The target is a DUF192 domain-containing protein from a Phycisphaerae bacterium, possibly just one domain of it. The site is mostly loops, flanked by a short helix and a strand, and it mixes aromatic side chains with polar and charged ones.

Target sequence: MYRATILVTLWLSMFLLPAGCQEPDKVQRLPTLQMQIGNKNFTLEVADTEQAQQAGLMFRDSMPADHGMIFVFDKAEVQGFWMKNTRIPLDIIYVAPDGIVVAIKPMQPFDLRSTSSDKPAQYAIELNQGAAAACGLKKGDKLTIPAPPKKGPASTQSR

The binder is a nanobody, and both chains are numbered sequentially rather than by an antibody scheme.

Starting nanobody: QVQLQESGGGLVQAGGSLRLSCTVSGRTFGIYSIGWFRQAAGKGREFVAAMDLREGIAYHTDSVKGRFTISKDSAKNTMYLQMNSLKPEDTAVYYCAHADKDERSLSASKFINWGQGTQVTVSS

The predicted pose of the binder on its target:
Amino acid sequence: MYRATILVTLWLSMFLLPAGCQEPDKVQRLPTLQMQIGNKNFTLEVADTEQAQQAGLMFRDSMPADHGMIFVFDKAEVQGFWMKNTRIPLDIIYVAPDGIVVAIKPMQPFDLRSTSSDKPAQYAIELNQGAAAACGLKKGDKLTIPAPPKKGPASTQSR
Amino acid sequence: QVQLQESGGGLVQAGGSLRLSCTVSGRTFGIYSIGWFRQAAGKGREFVAAMDLREGIAYHTDSVKGRFTISKDSAKNTMYLQMNSLKPEDTAVYYCAHADKDERSLSASKFINWGQGTQVTVSS
């Protein structure tokens, strides 16, 4: 009765990827918008595609103090961010569709714990850790999220 | 297609334990992770735990770390969620689901196929 052995082998072989040995060493750069958060203006890269949201700020060693990333999801859901392959210590700011900040939480480099939004969020903003407090942002504040940038025809990357 | 079937839900008193099972079948090419979500009454689905099947690395949401453990039995094509020290706020329908790629967000919309769910009720 070796069908279980065959199933184990088939299972393992179907889930084993070729030895690529490392995550893709790709640092993406995305179109930006300007946005006031608390009492300070930030330049945020816009992650509004699946590919952009997959990578986020992975593999970056640093970013300017007034930079960050805004993830724009298709709908509000309870979000859970983790720090796999993410080297920059971050604050995550979860924002409801109406612009209300529902959670602000720190995230440590490489932490595989999922940091929950606790409530549905349609946006997630990542800043350098400490930036949210330094600019005076608090849970319950309302952010004015700029209109989404227009998709240009020159933006030919995977959608 | 990938098919996921949960079992092991039920009623348990606070402080008790349950083990949920997710049996995986069908065409399983390209599965990156298999994991668990839960949905309490009137709430959205929220991430609980998952395992990267390539490296066997487990991930958990903060609220269940130290209490819930995800594991696999490759001979049976089954993922387990061992739930210990259960609290009334763990009461929910628990869903097994899979994702095909690594994501910064572990939200329900990033997971592709879902089981039908199993009810876990934790009484005080």

All structures and outcomes here are computed predictions, plausible but unconfirmed by experiment.

The first trial is p.Leu106Tyr in CDR3, where leucine rests on target Trp82 and pairs its backbone with target Gly80. The mutation is expected to reduce affinity sharply. Tyrosine keeps both interactions, but binder contacts with target Gln54 and Ser114 disappear elsewhere, suggesting that the ring shifts the fit.

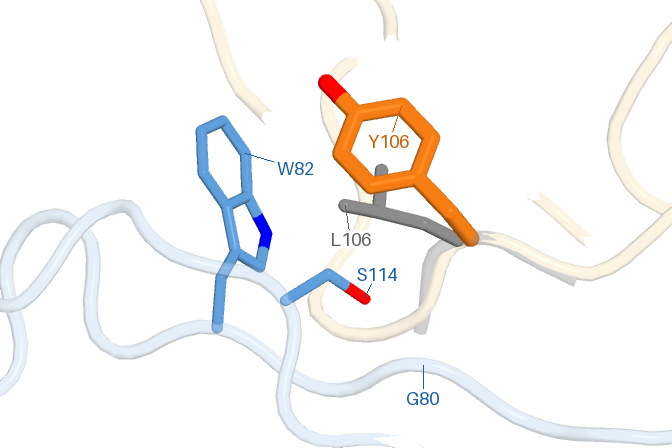
Binder p.Leu106Tyr near target Gly80, Trp82 and Ser114, with the old side chain gray, the new one orange and target residues blue. In every panel, a dashed line is a polar contact in that particular model; some don't hold up in repeat predictions, and the text doesn't count them.

Next door, p.Ser105Asn replaces a serine that touches target Phe73 and Phe81 and hydrogen-bonds to target Gln79. This variant is predicted to bind worse. Asparagine makes the same contacts, so they offer no explanation.

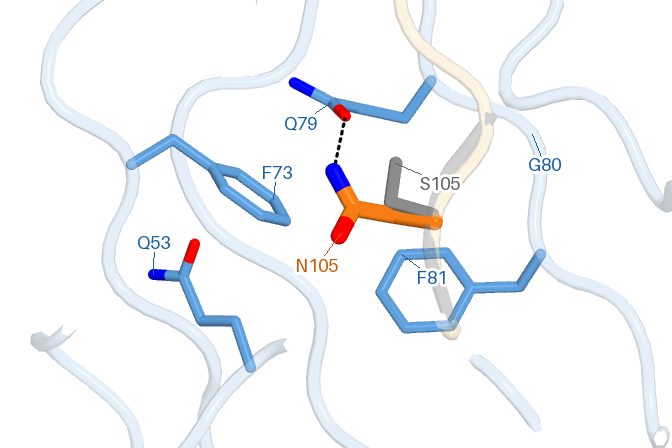
Binder p.Ser105Asn near target Phe73, Gln79 and Phe81.

Again from the start, p.Ser105Asn is paired with p.Leu106Gln, replacing that serine and the leucine on target Trp82. The pair is expected to enhance affinity and becomes the running best. Gln106 keeps the backbone pairing and trades ring packing for a hydrogen bond to target Ser114, while binder Asp62 switches its salt bridge from target Arg113 to Lys105. Since Asn105 alone scores no gain, glutamine's polar reach probably makes the difference.

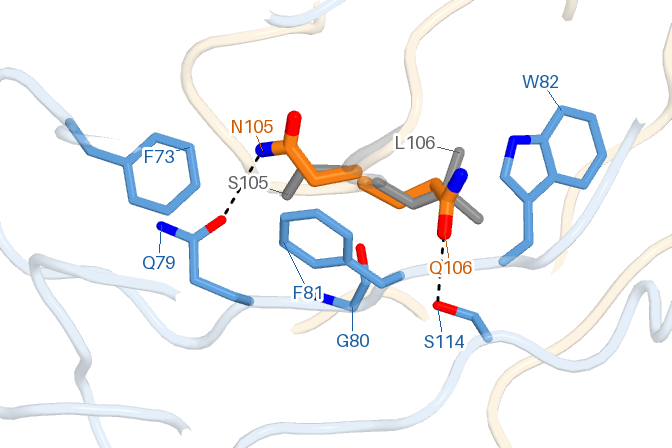
Binder p.Ser105Asn and p.Leu106Gln near target Gln79, Gly80 and Ser114.

With p.Ser107Leu, the binder gives up a serine hydrogen-bonded to target Glu77. The change is predicted to be very harmful, leaving no reliable bound arrangement. Leucine likely puts greasy bulk where the carboxylate needs a donor.

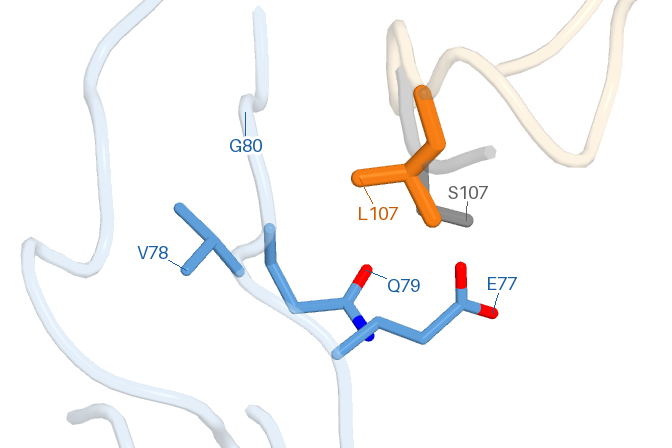
Binder p.Ser107Leu near target Glu77 and Gln79.

The next trial combines p.Asp52Ser, p.Arg104Tyr, p.Ser107Lys and p.Ser109Gly. Asp52 forms a salt bridge with target Lys84, Arg104 lies against target Met58, Phe71 and Phe81, and both serines bond to target Glu77. Predicted binding is far worse, and the nanobody cannot be placed with confidence. Several anchors change together, so no single mutation can be blamed.

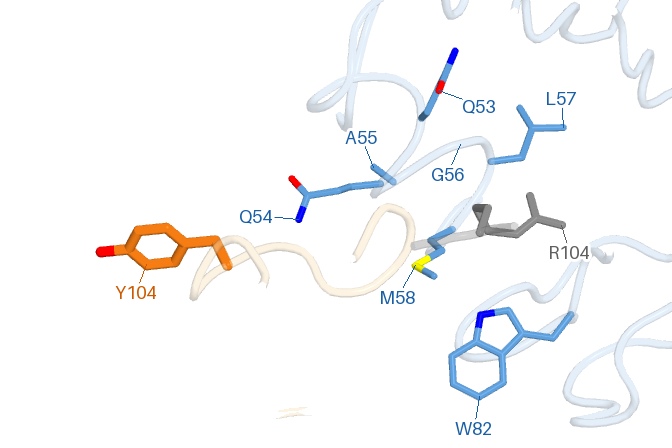
Binder p.Arg104Tyr, overlaid on the earlier design's pose, near target Ala55, Met58 and Trp82.

In p.Glu103Thr, the outgoing glutamate touches target Gln54, bonds through its backbone to target Trp82 and sits near target Glu50. The mutation is predicted to be helpful and is carried forward. Threonine keeps the Gln54 and Trp82 contacts and adds a hydrogen bond to the backbone of target Gln53. Relief of repulsion between the acids may also help.

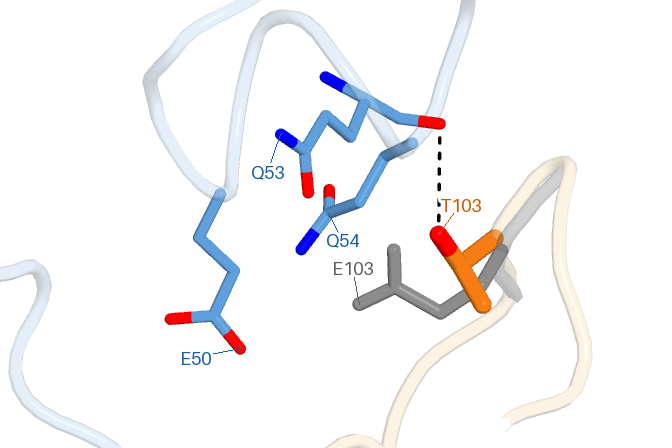
Binder p.Glu103Thr near target Glu50, Gln53 and Gln54.

Then come p.Tyr32Phe, p.Asp102Glu, p.Arg104Met and p.Ile112Asn. Tyr32 in CDR1 and Asp102 both engage target Lys84, while Ile112 has no steady partner. Arg104 occupies the pocket of target Ala55, Met58, Phe71 and Phe81, with a salt bridge to target Glu126. The set is expected to enhance affinity, making it the running best.

Phe32, Glu102 and Met104 now all press on target Trp82, and Glu102 retains the salt bridge to Lys84. Methionine gives up the Glu126 pairing but plausibly suits the greasy pocket, and Asn112 stays off the interface. Nonpolar packing may outweigh the lost polar contacts, though the credit belongs to the group.

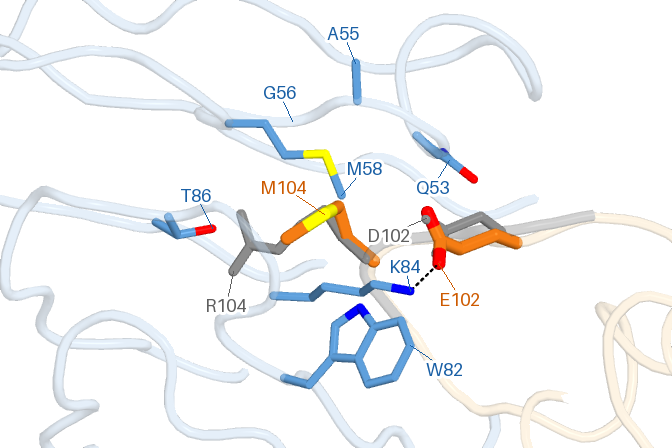
Binder p.Arg104Met and p.Asp102Glu near target Met58, Trp82 and Lys84.

The pair p.Met104Arg and p.Asn105Gln alters the pocket methionine and the asparagine bonded to target Gln79. The result is predicted to bind worse. Arginine bonds to target Thr86 and no longer touches target Phe71 or Phe81, while glutamine swaps Gln79 for target Gln53. A less well filled pocket may be the cost, but either change could contribute.

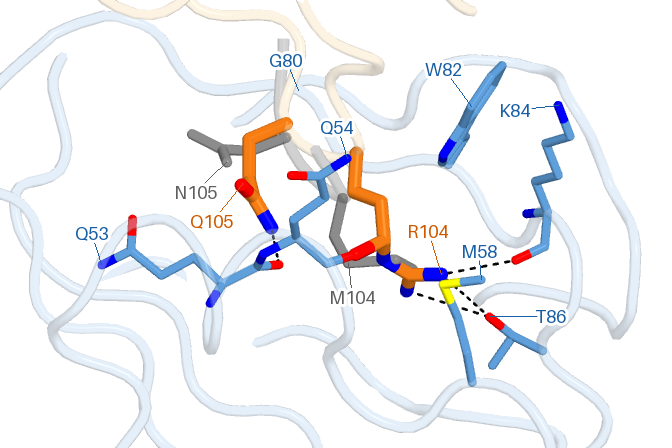
Binder p.Met104Arg and p.Asn105Gln near target Gln53, Met58 and Thr86.

In CDR2, p.Ile57Gln replaces a residue that only grazes target Leu112. It is predicted to be harmless, with no real gain, and is not kept. Glutamine sits more firmly against Leu112, but this contact seems to matter little.

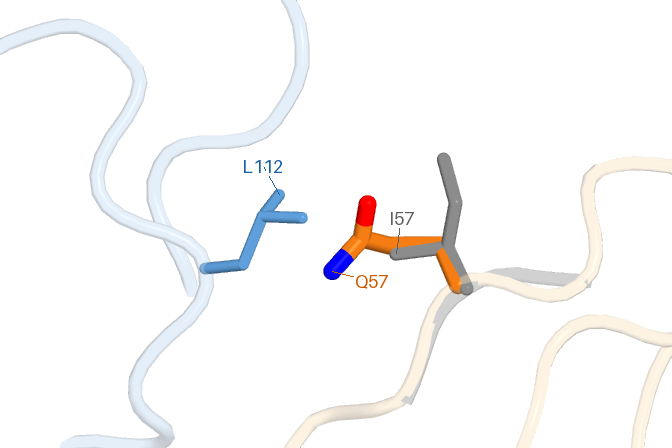
Binder p.Ile57Gln near target Leu112.

Back in the pocket, p.Met104Trp replaces the methionine that touches target Ala55, Met58 and the surrounding rings. Affinity is expected to fall steeply. Tryptophan reaches target Phe73 but leaves Ala55 and Met58, and binder Asp52 and Glu55 lose their salt bridges to target Lys84. The rigid ring probably cannot settle in without displacing the nanobody.

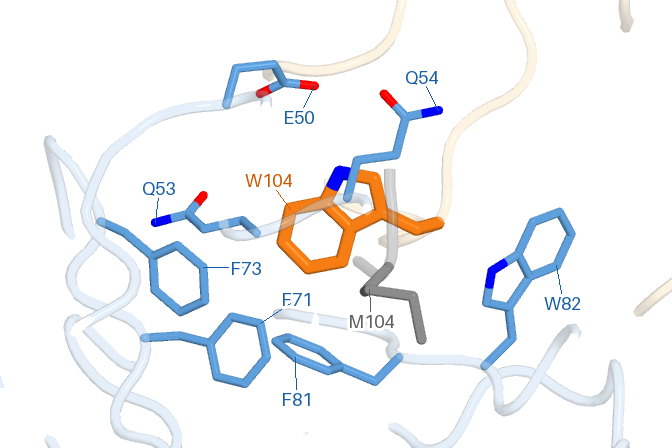
Binder p.Met104Trp near target Phe71, Phe73, Phe81 and Trp82.

The mutation p.Ser109Tyr changes a serine that holds target Glu77 through both backbone and side chain. It is predicted to be severely harmful, and no dependable complex emerges. Tyrosine's hydroxyl presumably sits too far out to replace serine's.

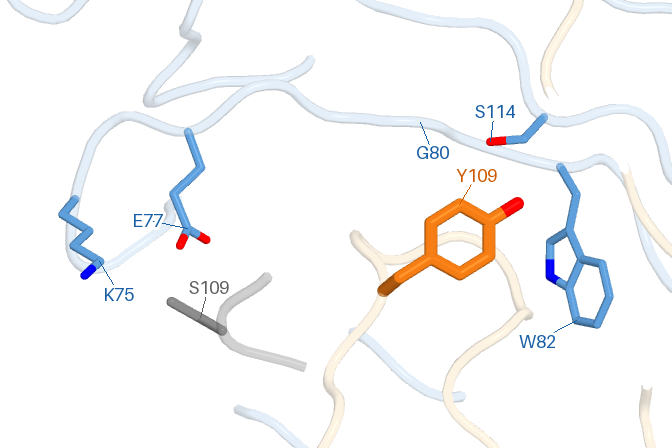
Binder p.Ser109Tyr, overlaid on the earlier design's pose, near target Lys75 and Glu77.

Another trial joins p.Phe32Ser, p.Tyr59Asn, p.Ala108Leu and p.Ser109Thr. Both aromatics lie on target Trp82, Tyr59 also meets target Leu112, Ala108 brushes target Glu77, and Ser109 bonds to it. This design is predicted to bind far worse, with its position unresolved. Stripping rings from Trp82 and crowding Glu77 are both plausible causes.

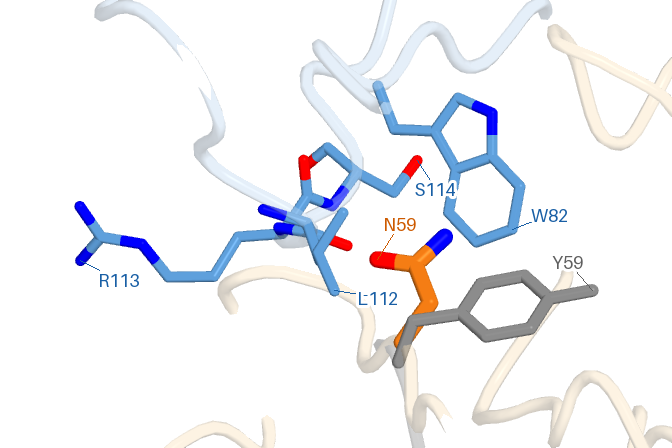
Binder p.Tyr59Asn near target Trp82 and Leu112.

The set p.Phe32Tyr, p.Asp52Ser, p.Glu55Lys and p.Ser109Gln changes a ring on target Trp82, the CDR2 acids paired with target Lys84, and a serine on target Glu77. It is expected to reduce affinity greatly. Tyr32 bonds to Lys84, but Ser52 and Lys55 find no steady partner, and Gln109 hydrogen-bonds to Glu77 only through its backbone. Weaker charge pairing and the missing hydroxyl may both count.

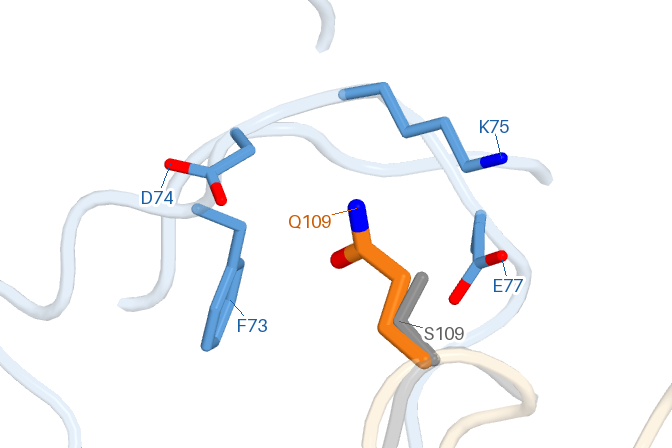
Binder p.Ser109Gln near target Lys75 and Glu77.

Next, p.Gln106Val and p.Ser109Asp replace the side chains bonded to target Ser114 and Glu77, respectively. Together they are predicted to be very harmful. Valine keeps the backbone pairing with target Gly80 but cannot bond to Ser114. Aspartate brings a negative charge beside Glu77, likely repelling it, and binder Ser107 loses its bond there too.

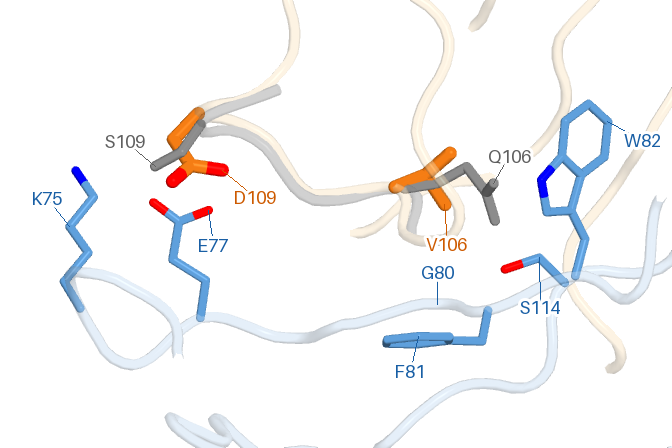
Binder p.Gln106Val and p.Ser109Asp near target Glu77, Gly80 and Ser114.

With p.Gln106Asn and p.Ala108Gly, the glutamine on target Ser114 and the alanine skimming target Glu77 each shrink by a carbon. Modelled binding is much worse. The Ser114 bond is gone, binder Phe32 leaves target Trp82, and binder Met104 leaves target Phe71. Asparagine seems too short, and glycine may loosen the loop.

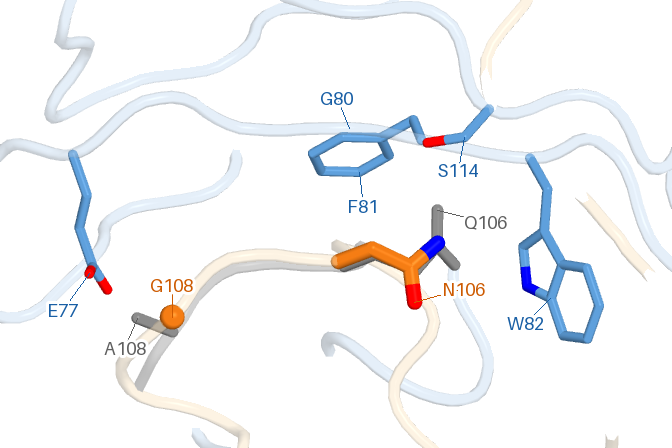
Binder p.Gln106Asn and p.Ala108Gly near target Glu77, Gly80 and Ser114.

The combination p.Asp52Asn, p.Tyr59Asp, p.Asn105Asp and p.Ser109Thr alters the partners of target Lys84, Trp82, Gln79 and Glu77, in that order. A large loss of affinity is expected, and no trustworthy placement results. Neutralizing a salt bridge and setting acids against aromatic surfaces could each hurt, but the effects cannot be separated.

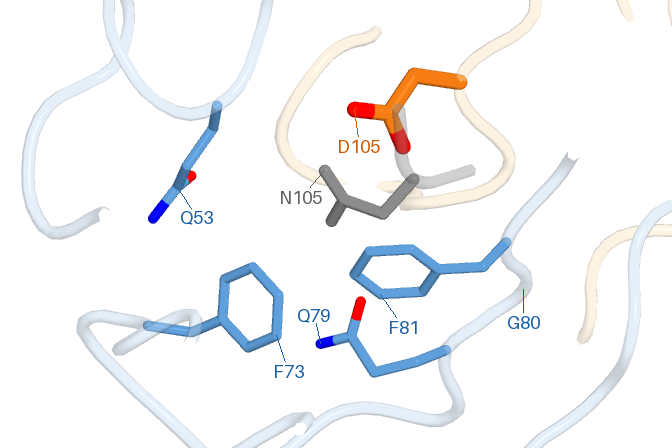
Binder p.Asn105Asp, overlaid on the earlier design's pose, near target Phe73, Gln79 and Phe81.

In p.Ala108Asn with p.Lys110Asn, the old alanine lightly touches target Glu77 and the lysine hydrogen-bonds to target Gln53. The pair is predicted to be harmful. Asn108 gains a bond to Glu77, while Asn110 loses steady contact with the target. The new bond may not repay the loss of lysine's reach.

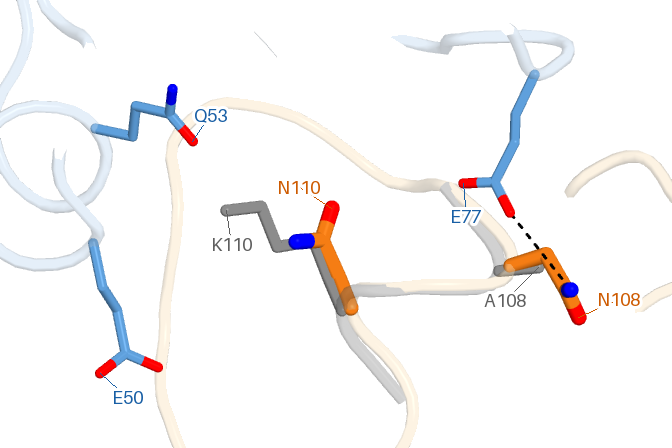
Binder p.Ala108Asn and p.Lys110Asn near target Gln53 and Glu77.

The mutations p.Tyr59Trp and p.Thr103Gln enlarge the ring on target Trp82 and Leu112 and the threonine against target Gln54. This variant is predicted to bind worse. Both new residues keep those contacts, but binder Phe32 slips off Trp82, and binder Asp52 and Glu55 release target Lys84. The extra bulk may nudge the neighboring loops away.

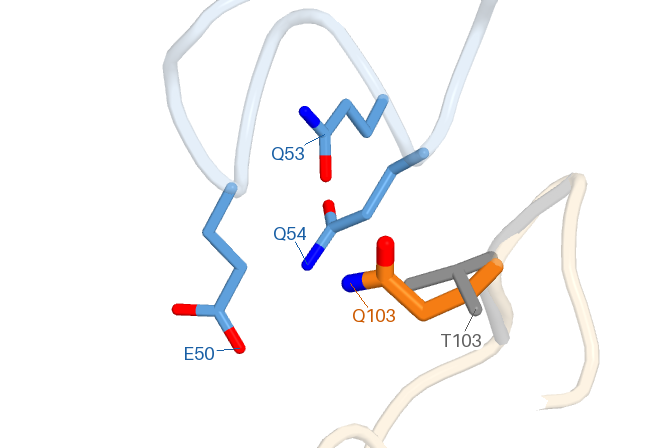
Binder p.Thr103Gln near target Glu50, Gln53 and Gln54.

The best design overall comes from the seventh trial and is predicted to bind far better than the start, with a confidently modelled interface. It carries p.Tyr32Phe, p.Asp102Glu, p.Glu103Thr, p.Arg104Met, p.Ser105Asn, p.Leu106Gln and p.Ile112Asn.

Final nanobody: QVQLQESGGGLVQAGGSLRLSCTVSGRTFGIFSIGWFRQAAGKGREFVAAMDLREGIAYHTDSVKGRFTISKDSAKNTMYLQMNSLKPEDTAVYYCAHADKETMNQSASKFNNWGQGTQVTVSS

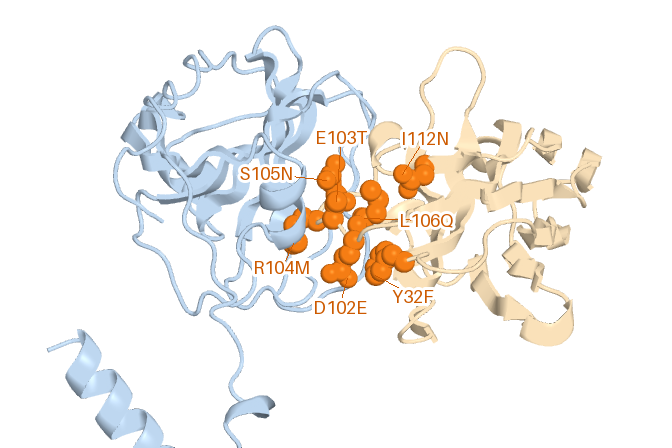
The final complex, with the target pale blue, the binder pale orange and side chains that differ from the start as orange spheres.

For this target, the predictions favor a CDR3 whose backbone pairs with target Gly80 and Trp82. They favor flexible, nonpolar methionine at binder position 104 for the pocket, threonine at 103 near target Glu50, and glutamine at 106 to reach target Ser114, alongside Asn105. Small hydroxyl side chains at binder 107 and 109, specifically serines, suit target Glu77. Around that core, the favored design keeps binder Phe32 and Tyr59 on target Trp82, acids at binder 52, 55 and 102 facing target Lys84, and binder Lys110 on target Gln53.

The predictions argue against large rings at binder 104, 106 and 109, and against leucine at 107. With less certainty, because these changes come in groups, they also disfavor shortening binder Gln106, placing an acid beside target Glu77 and removing the acids around target Lys84.